A protein surface that mixes exposed hydrophobic side chains with arginines and carboxylates poses a double problem: a binder has to cover the greasy parts while leaving each charged group with either water or a polar partner. Here that surface belongs to a bacterial HNH endonuclease, possibly a single domain of it, and the binder is an antibody Fv.

Target sequence: MTTTTSDFRNELIRLLAKAQEFGFIAVDINAGQIHRRVGDYPGKDHRMPACCAAMLGTMTLDDEIVVQPPSGKGARLTIRYRLPRPPVK

Starting Fv: VH: QVQLVQSGAEVRKPGASVTVSCKTSGYTITFFELVWVRQAPGQGLEWMGVINPYNGKAYFAQKFKGRVTLTRDTSTSTVFMELSSLRSDDTAIYYCARLYLVLDDDGPYQYIDFWGQGTLVTVSS VL: DIVMTQSPLSLPVTPGEAASISCRSSQSLVNNKGLNALDWYLQKPGQSPQLLIYLASRRYTGVPHRFSGSGSGTEFTLKISRVEAEDVGVYYCMQSLEGRTFGQGTKVEIK

Predicted complex (target, then binder):
């Protein structure tokens, strides 16, 4: 069973929502930590590019990249997300 | 690299007010809360309050309510602490510091990760 | 108000020896997530405080492994397995469950 971008996005959304409920105004999320929480990382079946794509695709103009890995899609990718998240239309 | 640079030493007489500034660099100030902590000569650390620089809301230790005002200017990445009705026992080093949010396996937690250099405020007659 | 009590208040040590600092709170520091809201800071002479340990036992980034924290609820301990000269200073515990309160500090110095 291969992890998908949707799996990574859902975990990211869950973590952001949890931090938002406690009233925090920002949180840093690392790609390696997300992938370990979803599964298959480290390991031969990892999908780090999909994890990074989910993280980047969830950004708004109010968010910042704090660590950009040399490849752009590595486990070091770290994004600072503004909270609360804007509502989904 | 994150830095918090505070304004210089101040001398005041009892009954006056003082403002200490804390200029941040290396991150966007509105992402994290800032705390103020003071230390009287030869004494321990004492928390004074916290400001959310995104919306400007502040909360204070009960001892300081009514005498401390925390404000910010996001365009200059600066937070201000004003202490009024000064007494000689307000002589202290005043620190600003950043509250960082870490996401633990069991949930979010805040700790103080960066401190300003401190500002000596001396209150003497 | 949560009261934080440290012991000892003064701790002279010989380099290479272990050191142990105790911190007690007037009430449990376990938050609604089961986490111990207790941090340790070091203030070296003439410097601002720096974070060592958060959540009772987690080392902050870059903190040497000779520093360890333990305990839960109302009783907490910071240990330095082999004290080095650069470890001198005042150590503070701090609760962050309700507001923030520091202990009185423990001065570690070379004898």
């Amino acid at each position: 069973m291969t992890t998908t971008t949707s799996d990574f996005r859902n975990e990211l959304i869950r973590l952001l929502a949890k931090a938002q409920e406690f009233g925090f105004i920002a949180v840093d999320i690392n790609a390696g930590q997300i992938h370990r929480r979803v599964g298959d990382y480290p390991g031969k079946d990892h999908r780090m590019p999909a994890c990074c794509a989910a993280m980047l695709g969830t950004m708004t103009l109010d968010d910042e990249i704090v660590v950009q890995p040399p490849s752009g899609k590595g486990a070091r990718l770290t994004i600072r997300y503004r909270l609360p998240r804007p509502p989904v239309k | 690299q994150v830095q918090l640079v505070q304004s210089g030493a101040e001398v005041r007489k009892p009954g006056a007010s003082v403002t200490v500034s804390c200029k941040t660099s290396g991150y966007t100030i509105t992402f994290f809360e800032l705390v103020w902590v003071r230390q009287a000569p030869g004494q321990g650390l004492e928390w004074m309050g916290v400001i959310n620089p995104y919306n400007g809301k502040a909360y204070f230790a009960q001892k300081f309510k009514g005498r401390v005002t925390l404000t910010r200017d996001t365009s200059t990445s600066t937070v201000f602490m004003e202490l009024s009705s000064l007494r000689s026992d307000d002589t202290a080093i005043y620190y600003c510091a950043r509250l960082y949010l870490v996401l633990d396996d069991d949930g979010p937690y805040q700790y103080i990760d960066f401190w300003g250099q401190g500002t000596l405020v001396t209150v003497s007659s | 108000d949560i009261v934080m009590t440290q012991s000892p208040l003064s701790l002279p040590v010989t380099p290479g020896e272990a050191a142990s600092i105790s911190c007690r709170s007037s009430q449990s520091l376990v938050n609604n997530k089961g986490l111990n809201a207790l941090d340790w800071y070091l203030q070296k002479p003439g410097q601002s405080p720096q974070l060592l340990i958060y959540l009772a036992s987690r080392r902050y980034t870059g903190v040497p492994h000779r520093f360890s924290g333990s305990g839960s609820g109302t009783e907490f301990t910071l240990k330095i397995s082999r004290v080095e000269a650069e470890d001198v200073g005042v150590y503070y515990c701090m609760q962050s469950l309700e507001g923030r309160t520091f202990g009185q500090g423990t001065k570690v110095e070379i004898k």

The structures and binding outcomes are all predictions, with no affinity measurements behind them. Numbering is sequential along each chain and follows no antibody scheme.

At the start, heavy-chain CDR-H1 lies against the target's strand residues Glu64, Arg80 and Arg82, with CDR-H2 alongside. CDR-H3 covers the target's Phe22, Phe24 and Val27 and reaches its Arg37, on a helix. Light-chain Lys33 also rests on target Phe22.

Round one changes heavy-chain phenylalanine 32 to histidine, in CDR-H1, and is predicted to be neutral. The phenyl ring lies against target Arg80, whereas the imidazole hydrogen-bonds to it. One interaction seems to substitute for the other, and the starting design remains the running best.

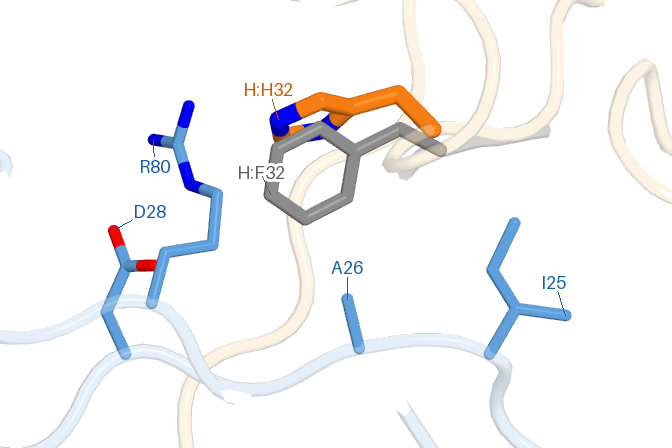
Heavy-chain phenylalanine 32 to histidine beside target Asp28 and Arg80, with the old side chain gray, the new one orange and the target blue. The close-ups each come from a single predicted structure, whose polar contacts are dashed; a bond that most other predictions lack is treated as absent in the text.

Round two takes the same phenylalanine 32 to valine, and predicted binding is far weaker. The model no longer places the Fv with confidence, so there are no new contacts to read. Since histidine is tolerated, I suspect that target Arg80 suits a flat ring, which a short, branched side chain cannot imitate. Phenylalanine stays.

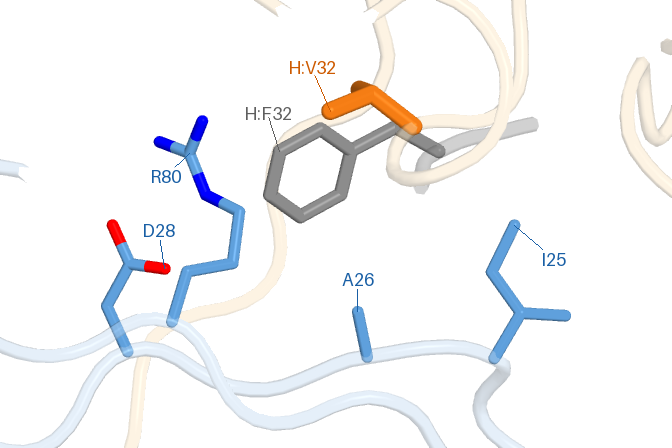
Heavy-chain phenylalanine 32 to valine, with target Ile25, Ala26, Asp28 and Arg80.

In round three, heavy-chain aspartate 105 to tyrosine, in CDR-H3, leaves predicted affinity about the same and is not kept. Aspartate forms a salt bridge with target Arg37, which tyrosine only grazes. The bridge appears to be worth little, as is common when water competes for both charges.

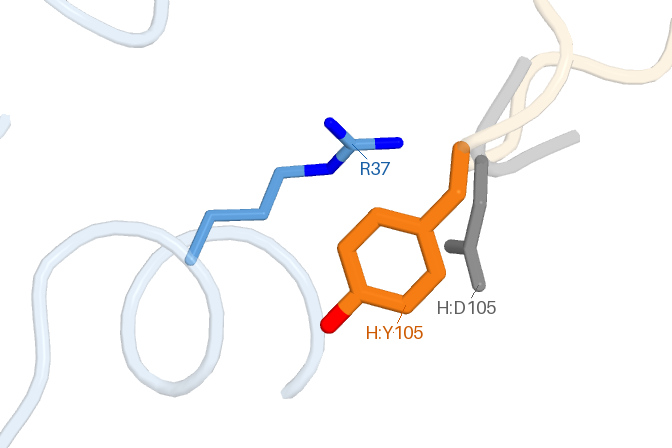
Heavy-chain aspartate 105 to tyrosine near target Arg37.

Round four, heavy-chain aspartate 106 to glutamate, is predicted to be neutral. Neither side chain makes a lasting contact with the target, so extending the same charge by a methylene probably offers nothing. The running best is unchanged.

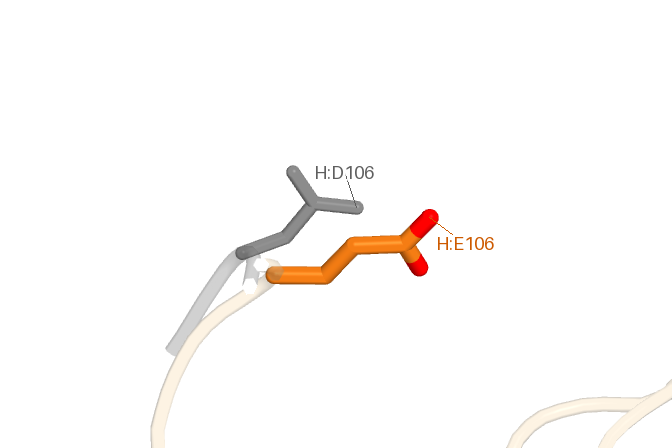
Heavy-chain aspartate 106 to glutamate, with no target residue near enough to draw.

Round five combines heavy-chain tyrosine 27 to leucine, phenylalanine 31 to asparagine and leucine 101 to valine, and is predicted to weaken binding greatly. Beforehand, Tyr27 just brushes target Arg80, Phe31 nestles among target Ala26, Glu64, Arg80 and Arg82, and Leu101 covers target Phe24 and Val27. Afterwards no reliable complex emerges, and the set is dropped. Losing the Phe31 ring is a plausible cause, but the replacements cannot be separated here.

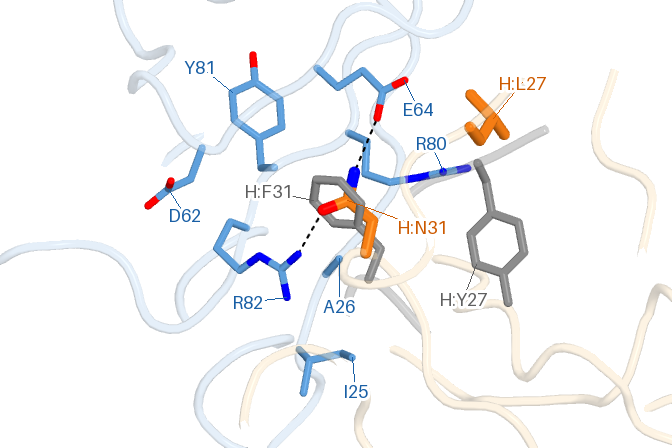
Heavy-chain phenylalanine 31 to asparagine and tyrosine 27 to leucine, near target Glu64, Arg80 and Arg82.

Round six pairs heavy-chain aspartate 105 to glycine with glutamine 110 to arginine, and predicted binding is essentially unchanged. Glycine gives up the salt bridge and scarcely reaches target Arg37. Arginine leans on target Phe24 as glutamine does, perhaps through the methylenes that both possess. The pair is not carried forward.

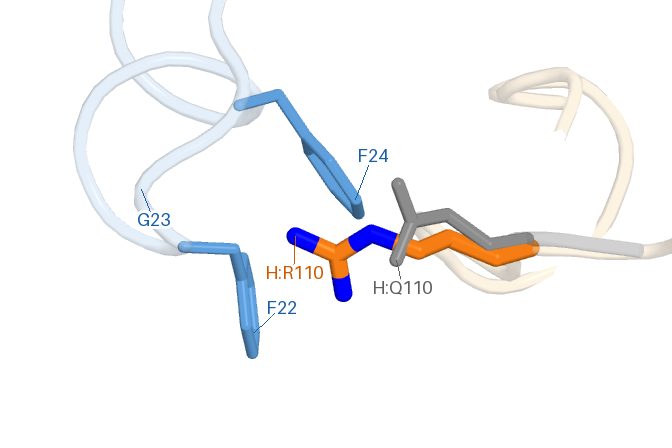
Heavy-chain glutamine 110 to arginine beside target Phe22, Gly23 and Phe24.

In round seven, heavy-chain threonine 30 to valine with aspartate 105 to isoleucine is predicted to be strongly deleterious. The variant has no trustworthy docked position and is discarded. Thr30 hydrogen-bonds to target Arg82 through both backbone and side chain, and valine has its shape without its hydroxyl. Because the salt bridge from position 105 has already looked dispensable, suspicion falls on that hydroxyl, although isoleucine could do harm of its own.

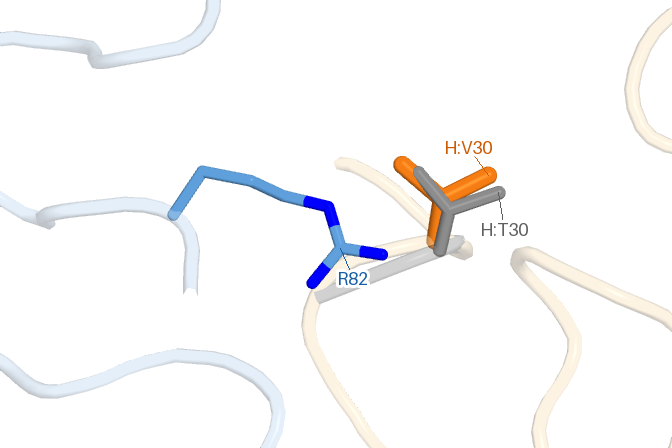
Heavy-chain threonine 30 to valine next to target Arg82.

Round eight changes heavy-chain phenylalanine 31 to tyrosine and asparagine 52 to tyrosine, and predicted affinity is much lower. Phe31 is already closely surrounded, and Asn52, in CDR-H2, sits against target Ile25. Either enlargement might crowd the interface, but the variant's placement is too uncertain to tell. Both original residues stay.

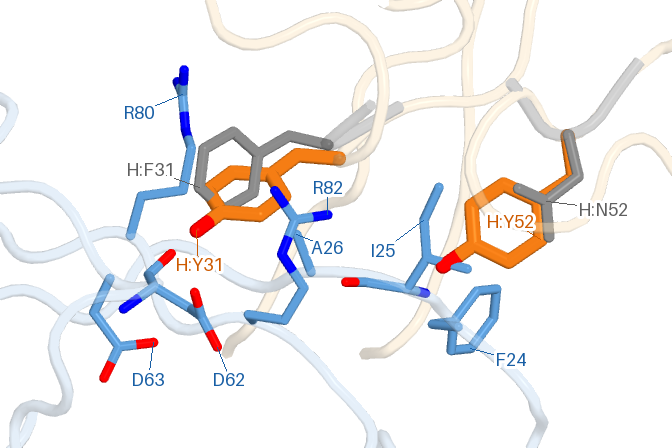
Heavy-chain phenylalanine 31 to tyrosine and asparagine 52 to tyrosine, laid onto the earlier design's pose near target Ile25, Ala26, Arg80 and Arg82.

Round nine, heavy-chain phenylalanine 31 to serine alone, is predicted to weaken binding sharply and is rejected. No convincing complex remains, and this time the loss belongs to one position. A small polar side chain presumably cannot fill the space between target Ala26 and the long side chains of Glu64, Arg80 and Arg82.

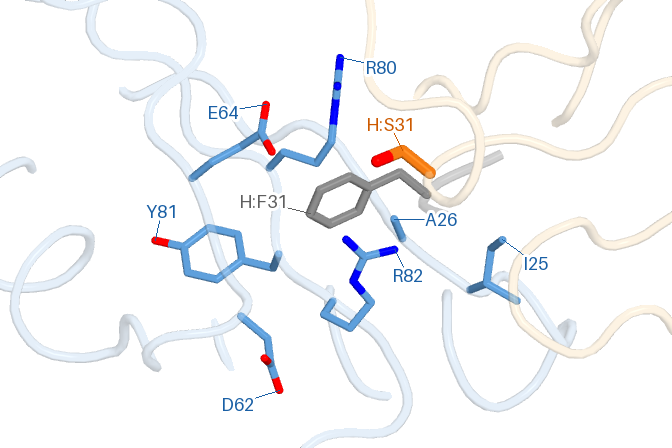
Heavy-chain phenylalanine 31 to serine among target Ala26, Glu64, Arg80 and Arg82.

Round ten brings heavy-chain tyrosine 27 to tryptophan, threonine 30 to isoleucine and glutamine 110 to tyrosine, and predicted binding is far weaker. The original residues meet target Arg80 (marginally), Arg82 and Phe24 respectively, while the variant cannot be placed reliably. The Thr30 hydroxyl is again missing, though either larger ring could contribute. The starting design remains the running best.

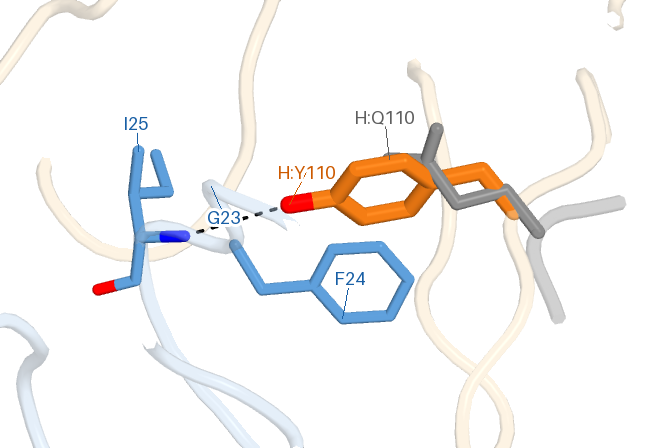
Heavy-chain glutamine 110 to tyrosine, with target Gly23, Phe24 and Ile25.

Round eleven changes heavy-chain leucine 103 to isoleucine and proline 108 to methionine, and is predicted to strengthen binding. Leucine touches target Leu15 and Val27; isoleucine keeps Val27 and gains a backbone hydrogen bond to target Gln33. Proline rests on target Phe22 and Phe24, whereas methionine reaches from Phe24 to the target's helical Leu15, Lys18 and Ala19. A long, flexible, nonpolar side chain plausibly suits that patch, though neither replacement can claim the gain alone. The salt bridge from heavy-chain Asp105 to target Arg37 is lost, but this variant becomes the running best.

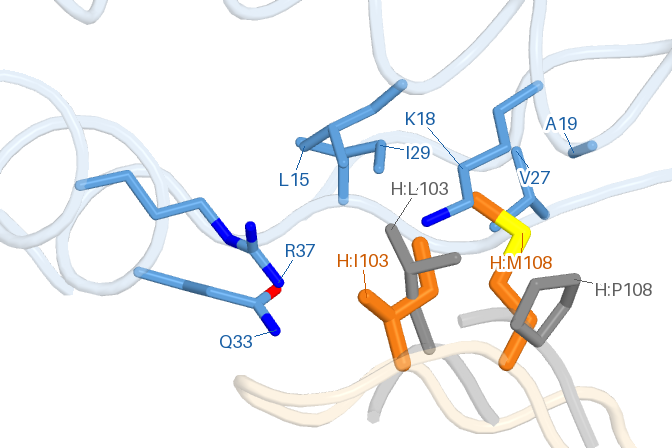
Heavy-chain proline 108 to methionine and leucine 103 to isoleucine, with target Leu15, Lys18, Ala19, Val27 and Gln33.

In round twelve, heavy-chain phenylalanine 32 to threonine with tyrosine 54 to serine gives much lower predicted affinity. The rings that lie against target Arg80 and Arg82 both go, and the binding geometry becomes uncertain. This fits a preference for flat side chains beside those arginines, without isolating position 54. Neither replacement is kept.

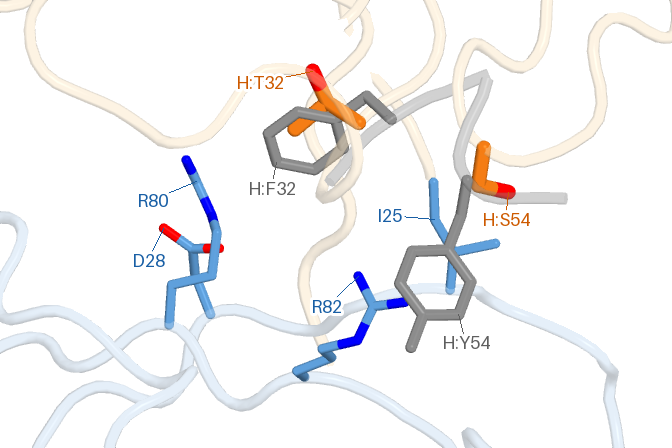
Heavy-chain phenylalanine 32 to threonine and tyrosine 54 to serine, near target Arg80 and Arg82.

Round thirteen combines heavy-chain phenylalanine 32 to glutamate, tyrosine 100 to aspartate and leucine 101 to phenylalanine, and is predicted to be severely deleterious. Tyr100 lies against target Asp28 and hydrogen-bonds to it, so an aspartate there could be repelled. Losing the ring beside target Arg80, or adding bulk by its Phe24 and Val27, might also hurt. No dependable structure is available to decide, and the running best stands.

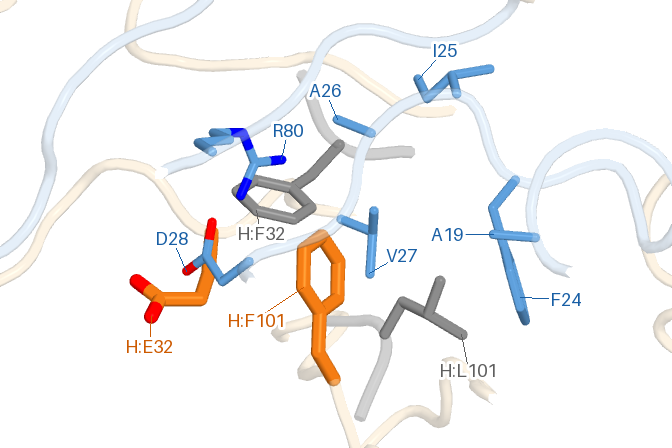
Heavy-chain leucine 101 to phenylalanine and phenylalanine 32 to glutamate, with target Phe24, Val27, Asp28 and Arg80.

Round fourteen takes heavy-chain asparagine 52 to leucine, and predicted binding is far weaker. Leucine might seem a natural partner for target Ile25, which asparagine touches, yet the Fv finds no well-defined position. That contact does not explain the loss, and asparagine stays.

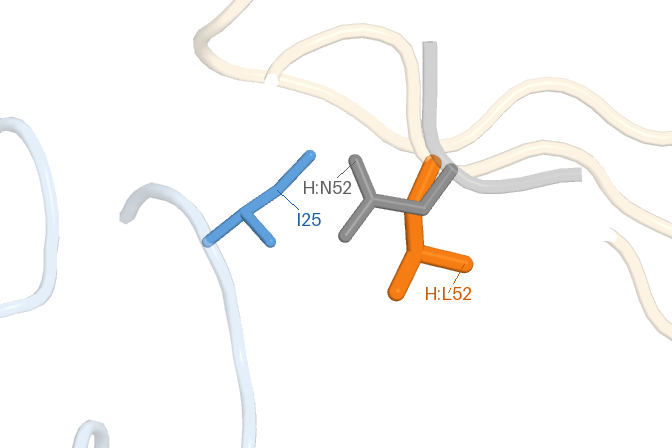
Heavy-chain asparagine 52 to leucine beside target Ile25.

Round fifteen, heavy-chain aspartate 105 to glycine, is predicted to be beneficial and is carried forward. In the running best, aspartate only skims target Arg37; glycine makes a backbone hydrogen bond to it, while the bond from heavy-chain Ile103 to target Gln33 disappears. Glycine's flexibility may let the loop settle differently. The same replacement belongs to the neutral pair of round six, where Arg110 accompanies it and Ile103 and Met108 are absent, so its value seems to depend on context.

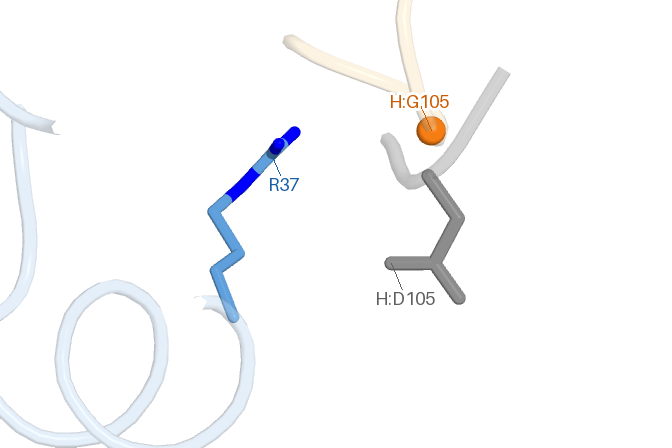
Heavy-chain aspartate 105 to glycine near target Arg37.

Round sixteen changes heavy-chain leucine 101 to serine, heavy-chain glutamine 110 to methionine and light-chain lysine 33 to glutamine, and predicted affinity is higher. Serine gives up target Val27 but keeps Phe24 and hydrogen-bonds to the backbone of target Ala26. Met110 and light-chain Gln33 preserve the contacts with target Phe24 and Phe22 respectively, while heavy-chain Met108 leaves target Leu15. The new hydrogen bond and a greasier neighbour for Phe24 may both help, but their shares are unknown. All three replacements are kept.

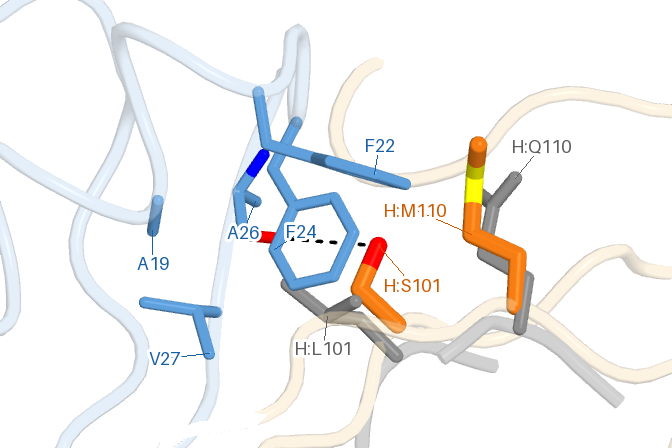
Heavy-chain leucine 101 to serine and glutamine 110 to methionine, with target Phe22, Phe24, Ala26 and Val27.

This design is the best overall, and its predicted binding is far stronger than the starting Fv's. It carries heavy-chain Ser101, Ile103, Gly105, Met108 and Met110, plus light-chain Gln33. In its confidently modelled interface, Met108 also touches target Phe22, and heavy-chain Asp106 forms a salt bridge with target Arg37.

Final Fv: VH: QVQLVQSGAEVRKPGASVTVSCKTSGYTITFFELVWVRQAPGQGLEWMGVINPYNGKAYFAQKFKGRVTLTRDTSTSTVFMELSSLRSDDTAIYYCARLYSVIDGDGMYMYIDFWGQGTLVTVSS VL: DIVMTQSPLSLPVTPGEAASISCRSSQSLVNNQGLNALDWYLQKPGQSPQLLIYLASRRYTGVPHRFSGSGSGTEFTLKISRVEAEDVGVYYCMQSLEGRTFGQGTKVEIK

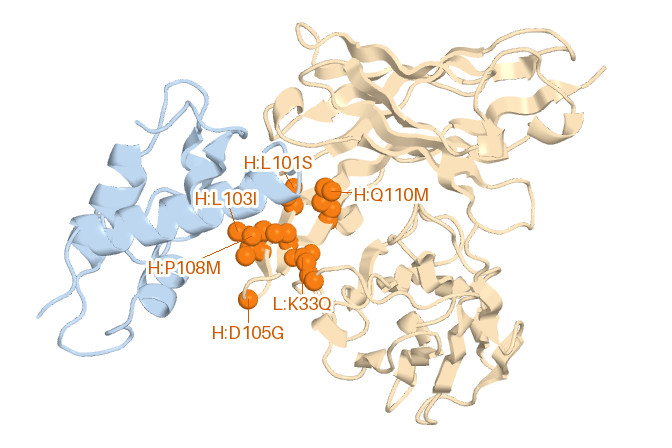
The whole final complex, with the target pale blue, the binder pale orange and side chains that differ from the start as orange spheres.

Against the target's Arg80 and Arg82, the predictions favor heavy-chain Phe31 and a flat ring at position 32, either phenylalanine or histidine, with Asn52 retained beside target Ile25. Heavy-chain Thr30, Tyr54 and Tyr100 also look worth keeping, although they are changed only in combinations. The predictions disfavor small side chains at heavy-chain 31 or 32 and leucine at 52, and an acid facing target Asp28 is suspect.

The room for predicted gains lies mainly in CDR-H3. There the favored combination is a small hydrogen-bonding residue at 101 for the backbone of target Ala26, a branched hydrophobe at 103 on target Val27, glycine at 105 beside target Arg37, and flexible nonpolar side chains at 108 and 110 around target Phe24.